Researcher: This site on a type III secretion system apparatus protein from Enterobacterales mixes greasy helical surfaces with charged and polar groups. A binder has to cover the former without leaving the latter stripped of water and unpaired.

The target sequence is: MTLLTQSCRQLIVEAAMAGVNHGLHKEVRAILEVLPFLVPDAEVRLSCQAILLFGLGESEQALQLLEKSQEPDALALRQLFESASPP

The starting minibinder is: RKEKIRVARRLMFGRYGRALREFREEARAAASSSPEGAEIAAEEAELERRLSRESDALERLVLAFLEDVSRTDPEVLREPRRVGRPMLRRLRQ

Folding the sequences together gives this model.
Amino acid sequence: MTLLTQSCRQLIVEAAMAGVNHGLHKEVRAILEVLPFLVPDAEVRLSCQAILLFGLGESEQALQLLEKSQEPDALALRQLFESASPP
Amino acid sequence: RKEKIRVARRLMFGRYGRALREFREEARAAASSSPEGAEIAAEEAELERRLSRESDALERLVLAFLEDVSRTDPEVLREPRRVGRPMLRRLRQ
Repeated sequence: MTLLTQSCRQLIVEAAMAGVNHGLHKEVRAILEVLPFLVPDAEVRLSCQAILLFGLGESEQALQLLEKSQEPDALALRQLFESASPP
Repeated sequence: RKEKIRVARRLMFGRYGRALREFREEARAAASSSPEGAEIAAEEAELERRLSRESDALERLVLAFLEDVSRTDPEVLREPRRVGRPMLRRLRQ
């Protein structure tokens, strides 16, 4: 049994994040479909999904995902994404 | 939007590594004949199958990432190149 290494998994996640800023939206969406297998930790996966969706322009869906979590990282990301609309 | 993604990446950088390290340790502990170990192996096989189908997309993403990193510090590319090259080779098979 061979698992993908931590470095491989982290590289793929980082590559998707870079792809968002490079306009590689179809490619990022392909990674979103495999994210449940790629990032097993549910809270980290939720944050990764939200970051990618926000970068793709689906901000409402990203915020809806972040709303499901009370973890500090999810709250910080929610505040970051919402700050583009000051009160 | 691009700057918010950069900030989000920094917030999550260590979190990704920690979570993946914990998963690998749990998988290694479970792999010794438990039902959890068998389920993990099946999920890994599915991930490999899906990544193989998306090899072109993954290649473009990895090249974009390496381009970003090479502009900042070429020495940082040693680990991603070591990981990215074998992974791309596997996906082409």

Modeller: The structures and outcomes here are all computed predictions, untested by experiment. Each step is compared with the current lead, initially the starting design, and only substitutions that improve on it are carried forward.

Researcher: Would the A8M variant bind the target better or worse than the current lead?

Modeller: Worse, by prediction. Ala8, in the binder's first helix, sits against target Ile51 and Phe81. The variant has no reliable pose, but methionine may be too large for that space.

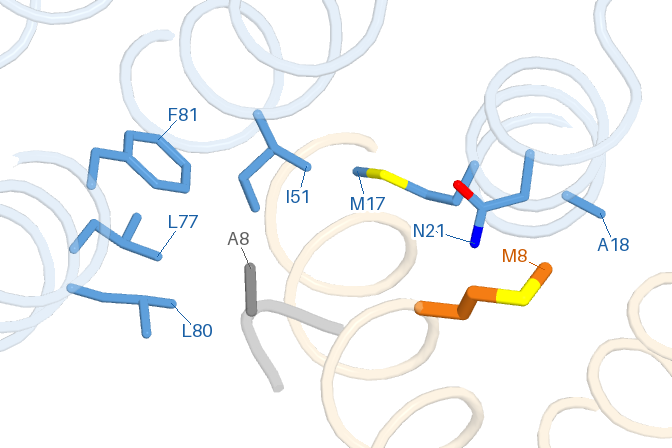
A8M overlaid on the lead's pose near target Ile51 and Phe81, with the old side chain gray, the new one orange and target residues blue. Here and below, any dashes link polar atoms that lie close in one sampled model; the text goes by what most predictions agree on, which may be fewer bonds.

Researcher: What does L58Y/L61Q do to complex formation?

Modeller: It is predicted to be disfavoured. In the binder's second helix, Leu58 touches target Ile12, while Leu61 nestles among target Ala15, Ala16, Leu24, Glu27 and Ile31. Added bulk and polarity may suit this mostly nonpolar patch poorly, though the new contacts are uncertain.

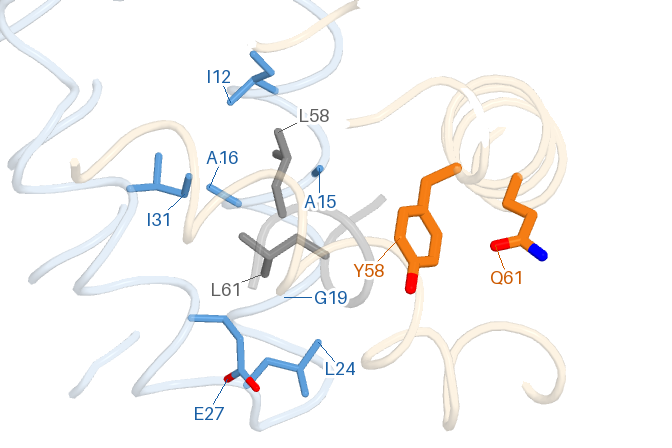
L58Y/L61Q overlaid on the lead's pose near target Ile12, Ala15, Leu24 and Ile31.

Researcher: Verdict on E54M/L58R?

Modeller: Predicted to be detrimental. Binder Glu54 lies against target Ala30, and Leu58 against target Ile12. A charge beside that isoleucine could be costly, but the variant cannot be placed confidently, and either substitution may be responsible.

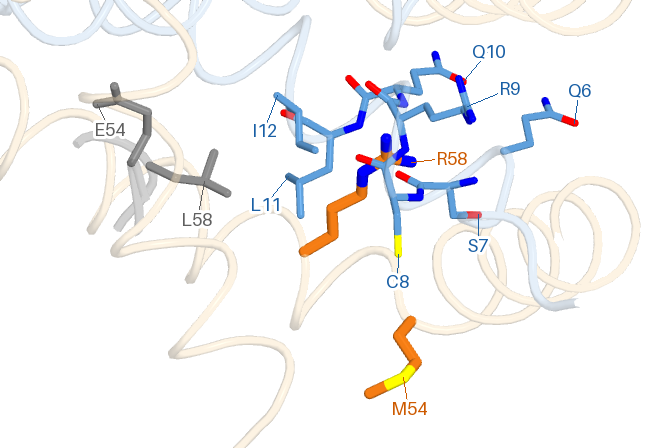
E54M/L58R overlaid on the lead's pose near target Cys8, Leu11 and Ile12.

Researcher: Would A19Q bind better or worse?

Modeller: It is expected to bind worse. First-helix Ala19 rests against target Asp41 and Val44. Glutamine may crowd them, although no dependable pose shows this.

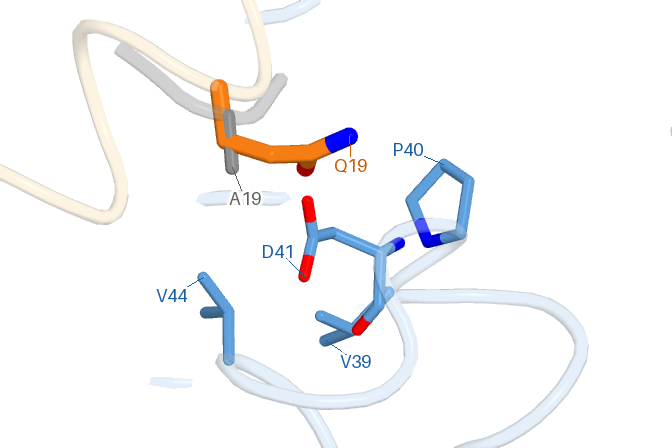
A19Q beside target Asp41 and Val44.

Researcher: How does E46D affect complex formation?

Modeller: It is predicted to be strongly disfavoured. Second-helix Glu46 leans on target Phe37. Aspartate keeps the charge but is one methylene shorter, so lost reach is a possible cause. Its own position is unresolved.

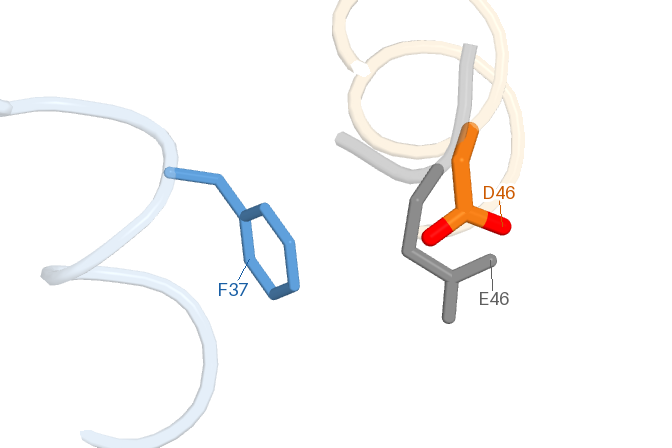
E46D beside target Phe37.

Researcher: Your verdict on E46K/D68I?

Modeller: Highly detrimental in the predictions, with no trustworthy pose. The pair reverses the charge beside target Phe37 and removes the carboxylate through which binder Asp68 hydrogen-bonds to target His22. Either could matter.

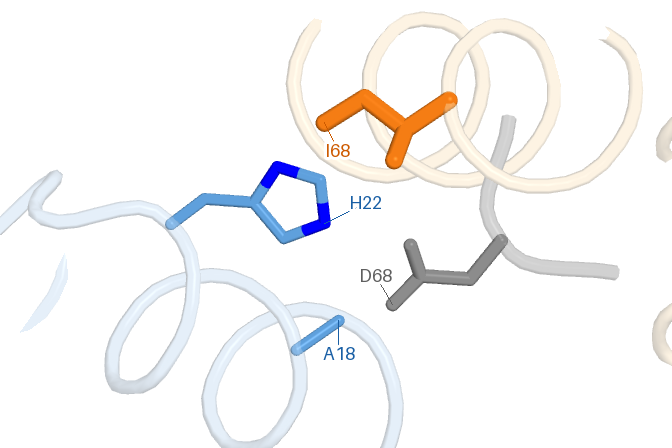
D68I overlaid on the lead's pose near target Ala18 and His22.

Researcher: Is K4Q/R15V better or worse than the current lead?

Modeller: Far worse, as modelled. Binder Lys4 lies against target Phe54 and Leu80 and hydrogen-bonds to the target's backbone. Binder Arg15 touches target Val44 and forms a salt bridge with Asp73. Valine cannot keep that bridge, but the new geometry is uncertain and the two effects are inseparable.

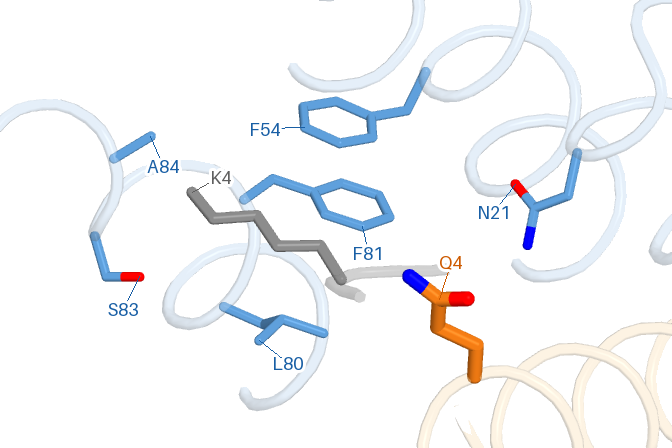
K4Q overlaid on the lead's pose near target Phe54, Leu80 and Phe81.

Researcher: What is the outlook for complex formation with R1L/E46L?

Modeller: It is predicted to be heavily disfavoured. Arg1, in the binder's opening loop, touches target Phe54 and Gly55, while Glu46 meets target Phe37. Leucine often suits aromatic neighbours, yet no convincing pose emerges, and the old contacts do not explain the loss.

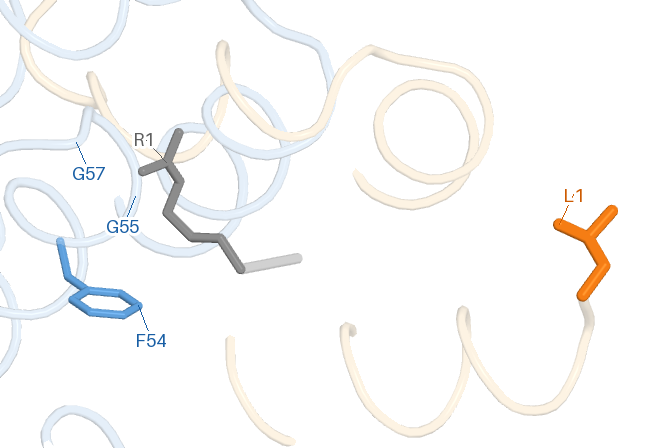
R1L overlaid on the lead's pose near target Phe54 and Gly55.

Researcher: And the verdict on R1M alone?

Modeller: Predicted to be very detrimental. Methionine offers target Phe54 and Gly55 a flexible chain without arginine's charged, hydrogen-bonding tip. That tip may matter, though there is no reliable structure to check.

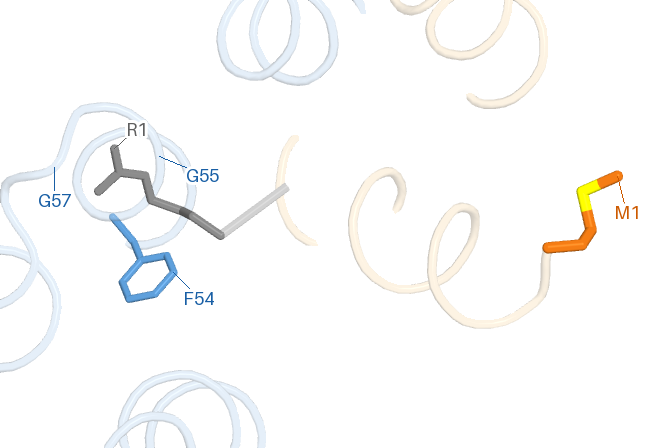
R1M overlaid on the lead's pose near target Phe54 and Gly55.

Researcher: Would R21T/E46F bind better or worse?

Modeller: Neither; predicted binding is about the same, so the starting design remains the current lead. Binder position 21 only grazes target Gln6 before and after. Phe46 keeps the contact with target Phe37, which gains binder Glu43 as a neighbour and loses Arg50. A negative charge at binder position 46 thus seems dispensable, at least in this pairing.

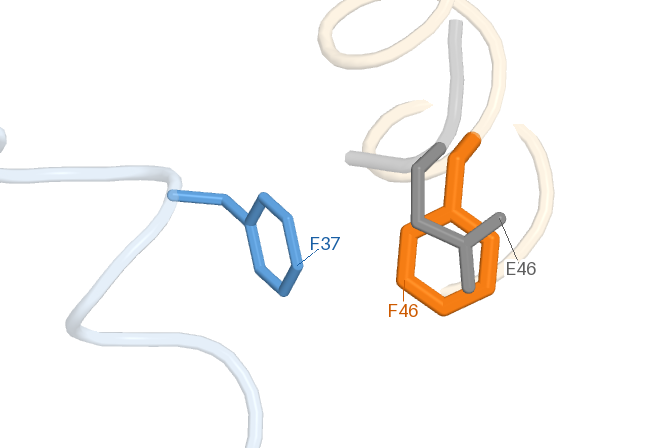
E46F beside target Phe37.

Researcher: Predict the effect of Y16L on complex formation.

Modeller: It is predicted to be strongly favoured, and this becomes the current lead. First-helix Tyr16 touches target Val13 and Val44. Leucine keeps both and adds Gln10 and Val39, suggesting that a compact aliphatic group fits this valine-lined pocket better than a hydroxyl-bearing ring. Among other shifts, binder Met12 gains target Ile51, while binder Gly17 loses a backbone hydrogen bond to target Gln6.

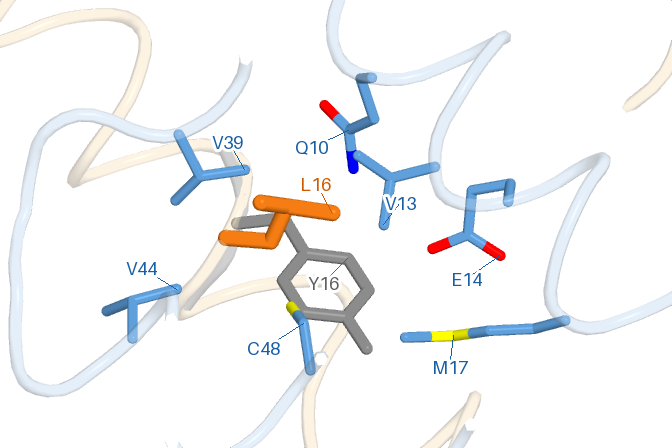
Y16L among target Gln10, Val13, Val39 and Val44.

Researcher: Verdict on R1K/E46V?

Modeller: Severely detrimental, by prediction. In the current lead, Arg1 also hydrogen-bonds to target Ser59 and the Phe54 backbone. Lysine may not reproduce those bonds, and valine may fall short of target Phe37, but neither can be positioned with confidence.

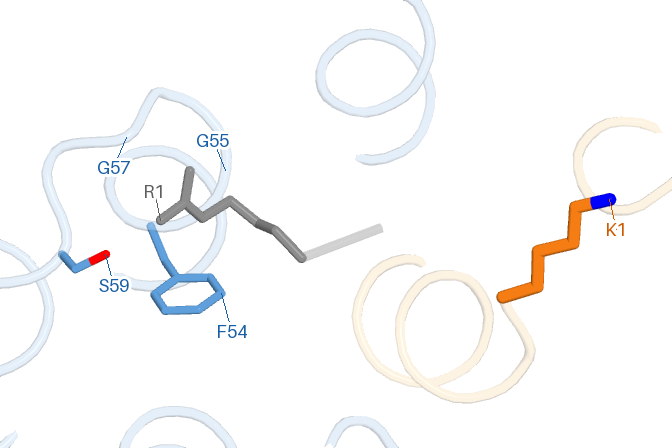
R1K overlaid on the lead's pose near target Phe54, Gly55 and Ser59.

Researcher: Does R9I/F23E bind better or worse?

Modeller: Far worse, the predictions say, and without a settled pose. Binder Arg9 forms a salt bridge with target Glu14 and touches Met17, while binder Phe23 covers the target's own Arg9 and Pro40. Giving up both a charge pair and a broad ring could account for the drop.

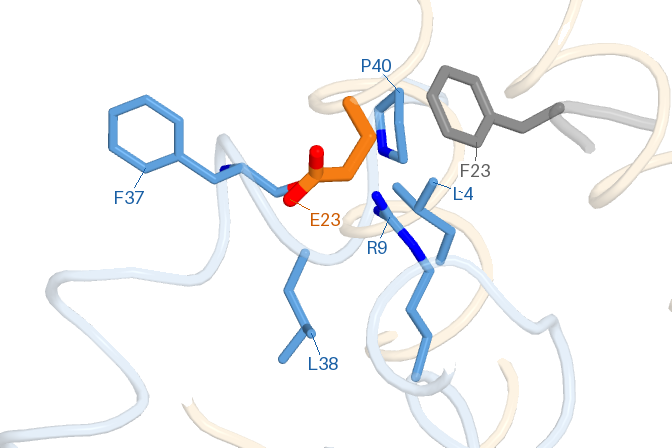
F23E overlaid on the lead's pose near target Arg9 and Pro40.

Researcher: What happens to complex formation with K4I/F13R?

Modeller: It is predicted to be favoured, so both join Y16L in the current lead. Ile4 gives up lysine's hydrogen bonds but adds target Phe81 and Ala84 to its packing against Phe54 and Leu80. Arg13 retains a backbone hydrogen bond to target Gln10 and reaches the oppositely charged Glu14. Either could supply the gain, which comes although binder Arg1 stops packing against target Phe54 and Gly55, and binder Ile5 against target Ile51.

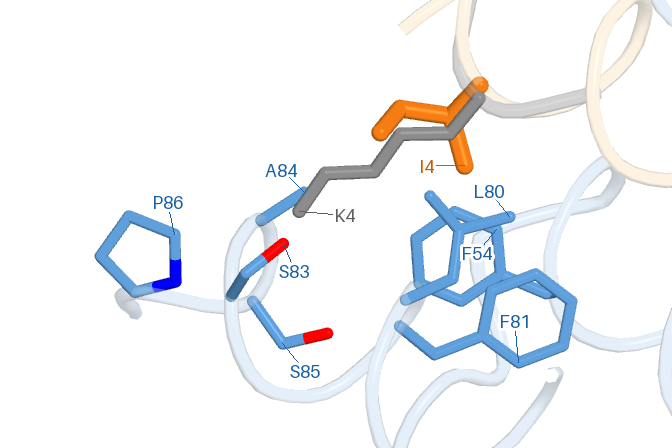
K4I among target Phe54, Leu80, Phe81 and Ala84.

Researcher: How do you judge L47V?

Modeller: Detrimental, as computed. Second-helix Leu47 spans target Leu4, Val34, Phe37 and Leu38. Valine keeps only Leu4 and Phe37, apparently too short to fill the hollow. Binder Glu46 and Arg50 also lose touch with target Phe37.

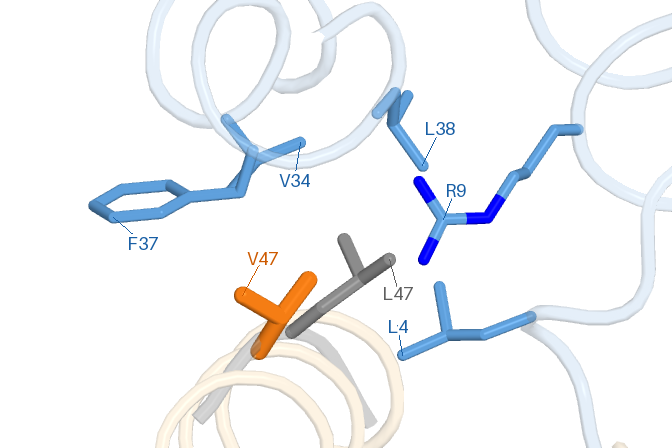
L47V among target Leu4, Val34, Phe37 and Leu38.

Researcher: Would L16F/R50Y bind better or worse than the current lead?

Modeller: Predicted binding is far worse. Phe16 keeps leucine's contacts and adds target Cys48. Tyr50 stays on target Val34 but trades Phe37 for Ala30, hydrogen-bonding to its backbone. Meanwhile, binder Ala8, Arg9 and Arg13 lose contacts with target Phe81, Glu14 and Gln10, respectively. The ring at position 16 may displace the first helix, but Tyr50 could also be responsible.

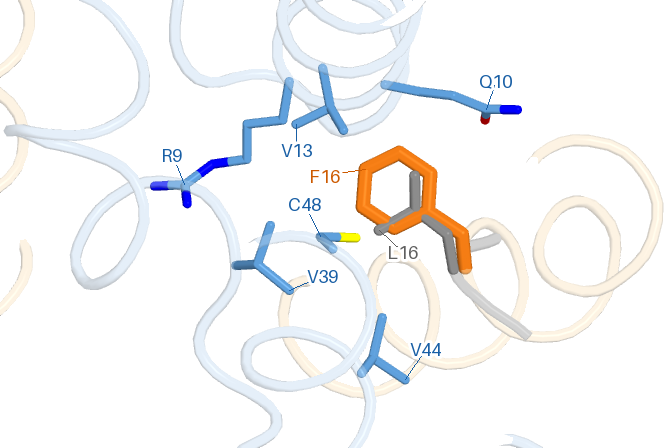
L16F among target Val13, Val39, Val44 and Cys48.

Researcher: What do you expect of complex formation with R24E?

Modeller: It is predicted to be favoured, and the substitution enters the current lead. First-helix Arg24 scarcely reaches target Gln6, whereas Glu24 hydrogen-bonds to its backbone, plausibly because a carboxylate can accept a bond from a backbone NH. Binder Ala27 and Glu44 also replace Glu48 against target Leu3, and binder Ile5 gains target Met17.

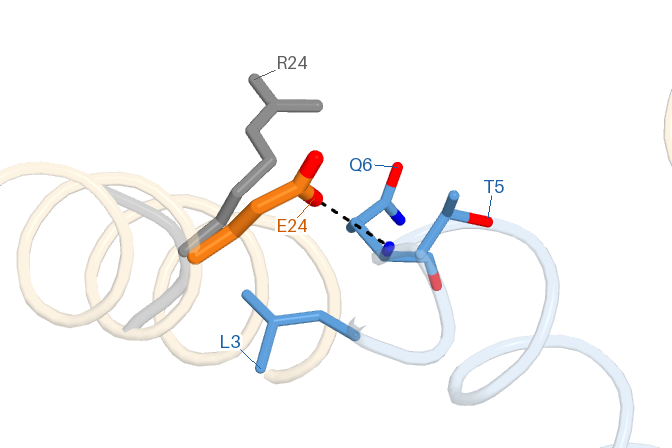
R24E near target Leu3, Thr5 and Gln6.

Researcher: Verdict on L47P?

Modeller: Predicted to be strongly detrimental. Like valine, proline holds target Leu4 and Phe37 but loses Val34 and Leu38. It also lacks the backbone NH that a helix needs, which may explain the larger penalty.

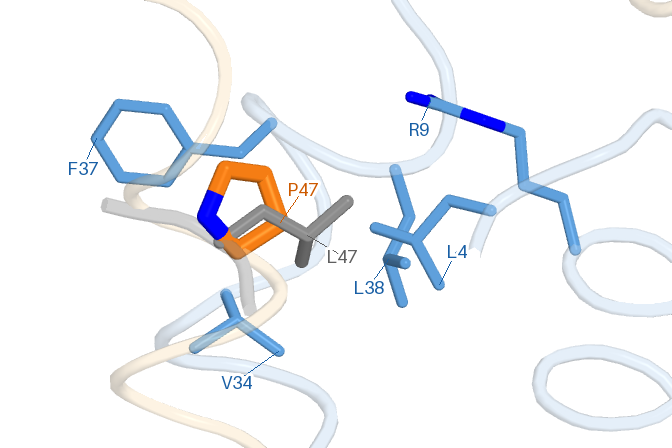
L47P among target Leu4, Val34, Phe37 and Leu38.

Researcher: Which design ranks best overall?

Modeller: The K4I/F13R/Y16L/R24E variant, which is predicted to bind far better than the start and has a confidently modelled interface.

Its sequence is: RKEIIRVARRLMRGRLGRALREFEEEARAAASSSPEGAEIAAEEAELERRLSRESDALERLVLAFLEDVSRTDPEVLREPRRVGRPMLRRLRQ

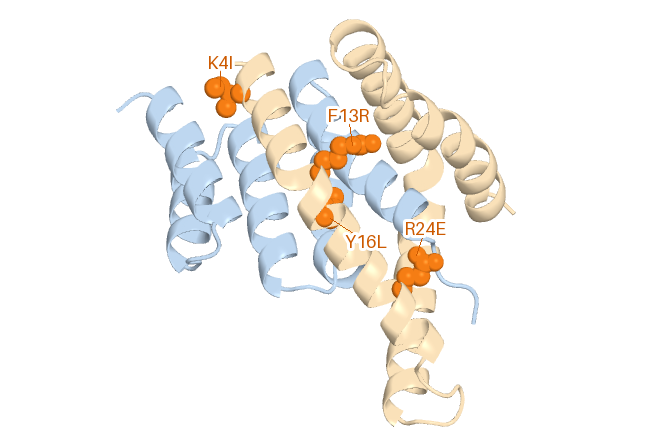
The final complex, with the target pale blue, the binder pale orange and the side chains that differ from the start as orange spheres.

Researcher: So what does this target want from a binder?

Modeller: The predictions favour nonpolar side chains sized to their sites: Leu16 in the target's valine-lined pocket, Leu47 reaching target Val34 and Leu38, and small alanines at binder positions 8 and 19. Paired substitutions lend less direct support to binder Ile4, Phe23, Leu58 and Leu61.

Around these, they favour matched polar groups, most clearly Glu24 at the backbone of target Gln6. Binder Arg9 and Arg13 both form salt bridges with target Glu14 in the final model, though neither is changed alone. Binder position 46 accepts glutamate or, alongside R21T, phenylalanine against target Phe37.

They argue against aromatic rings at binder position 16, longer side chains at 8 and 19, aspartate at 46, and valine or especially proline at 47. Replacing binder Arg1 also calls for caution, although it lies outside the final predicted interface.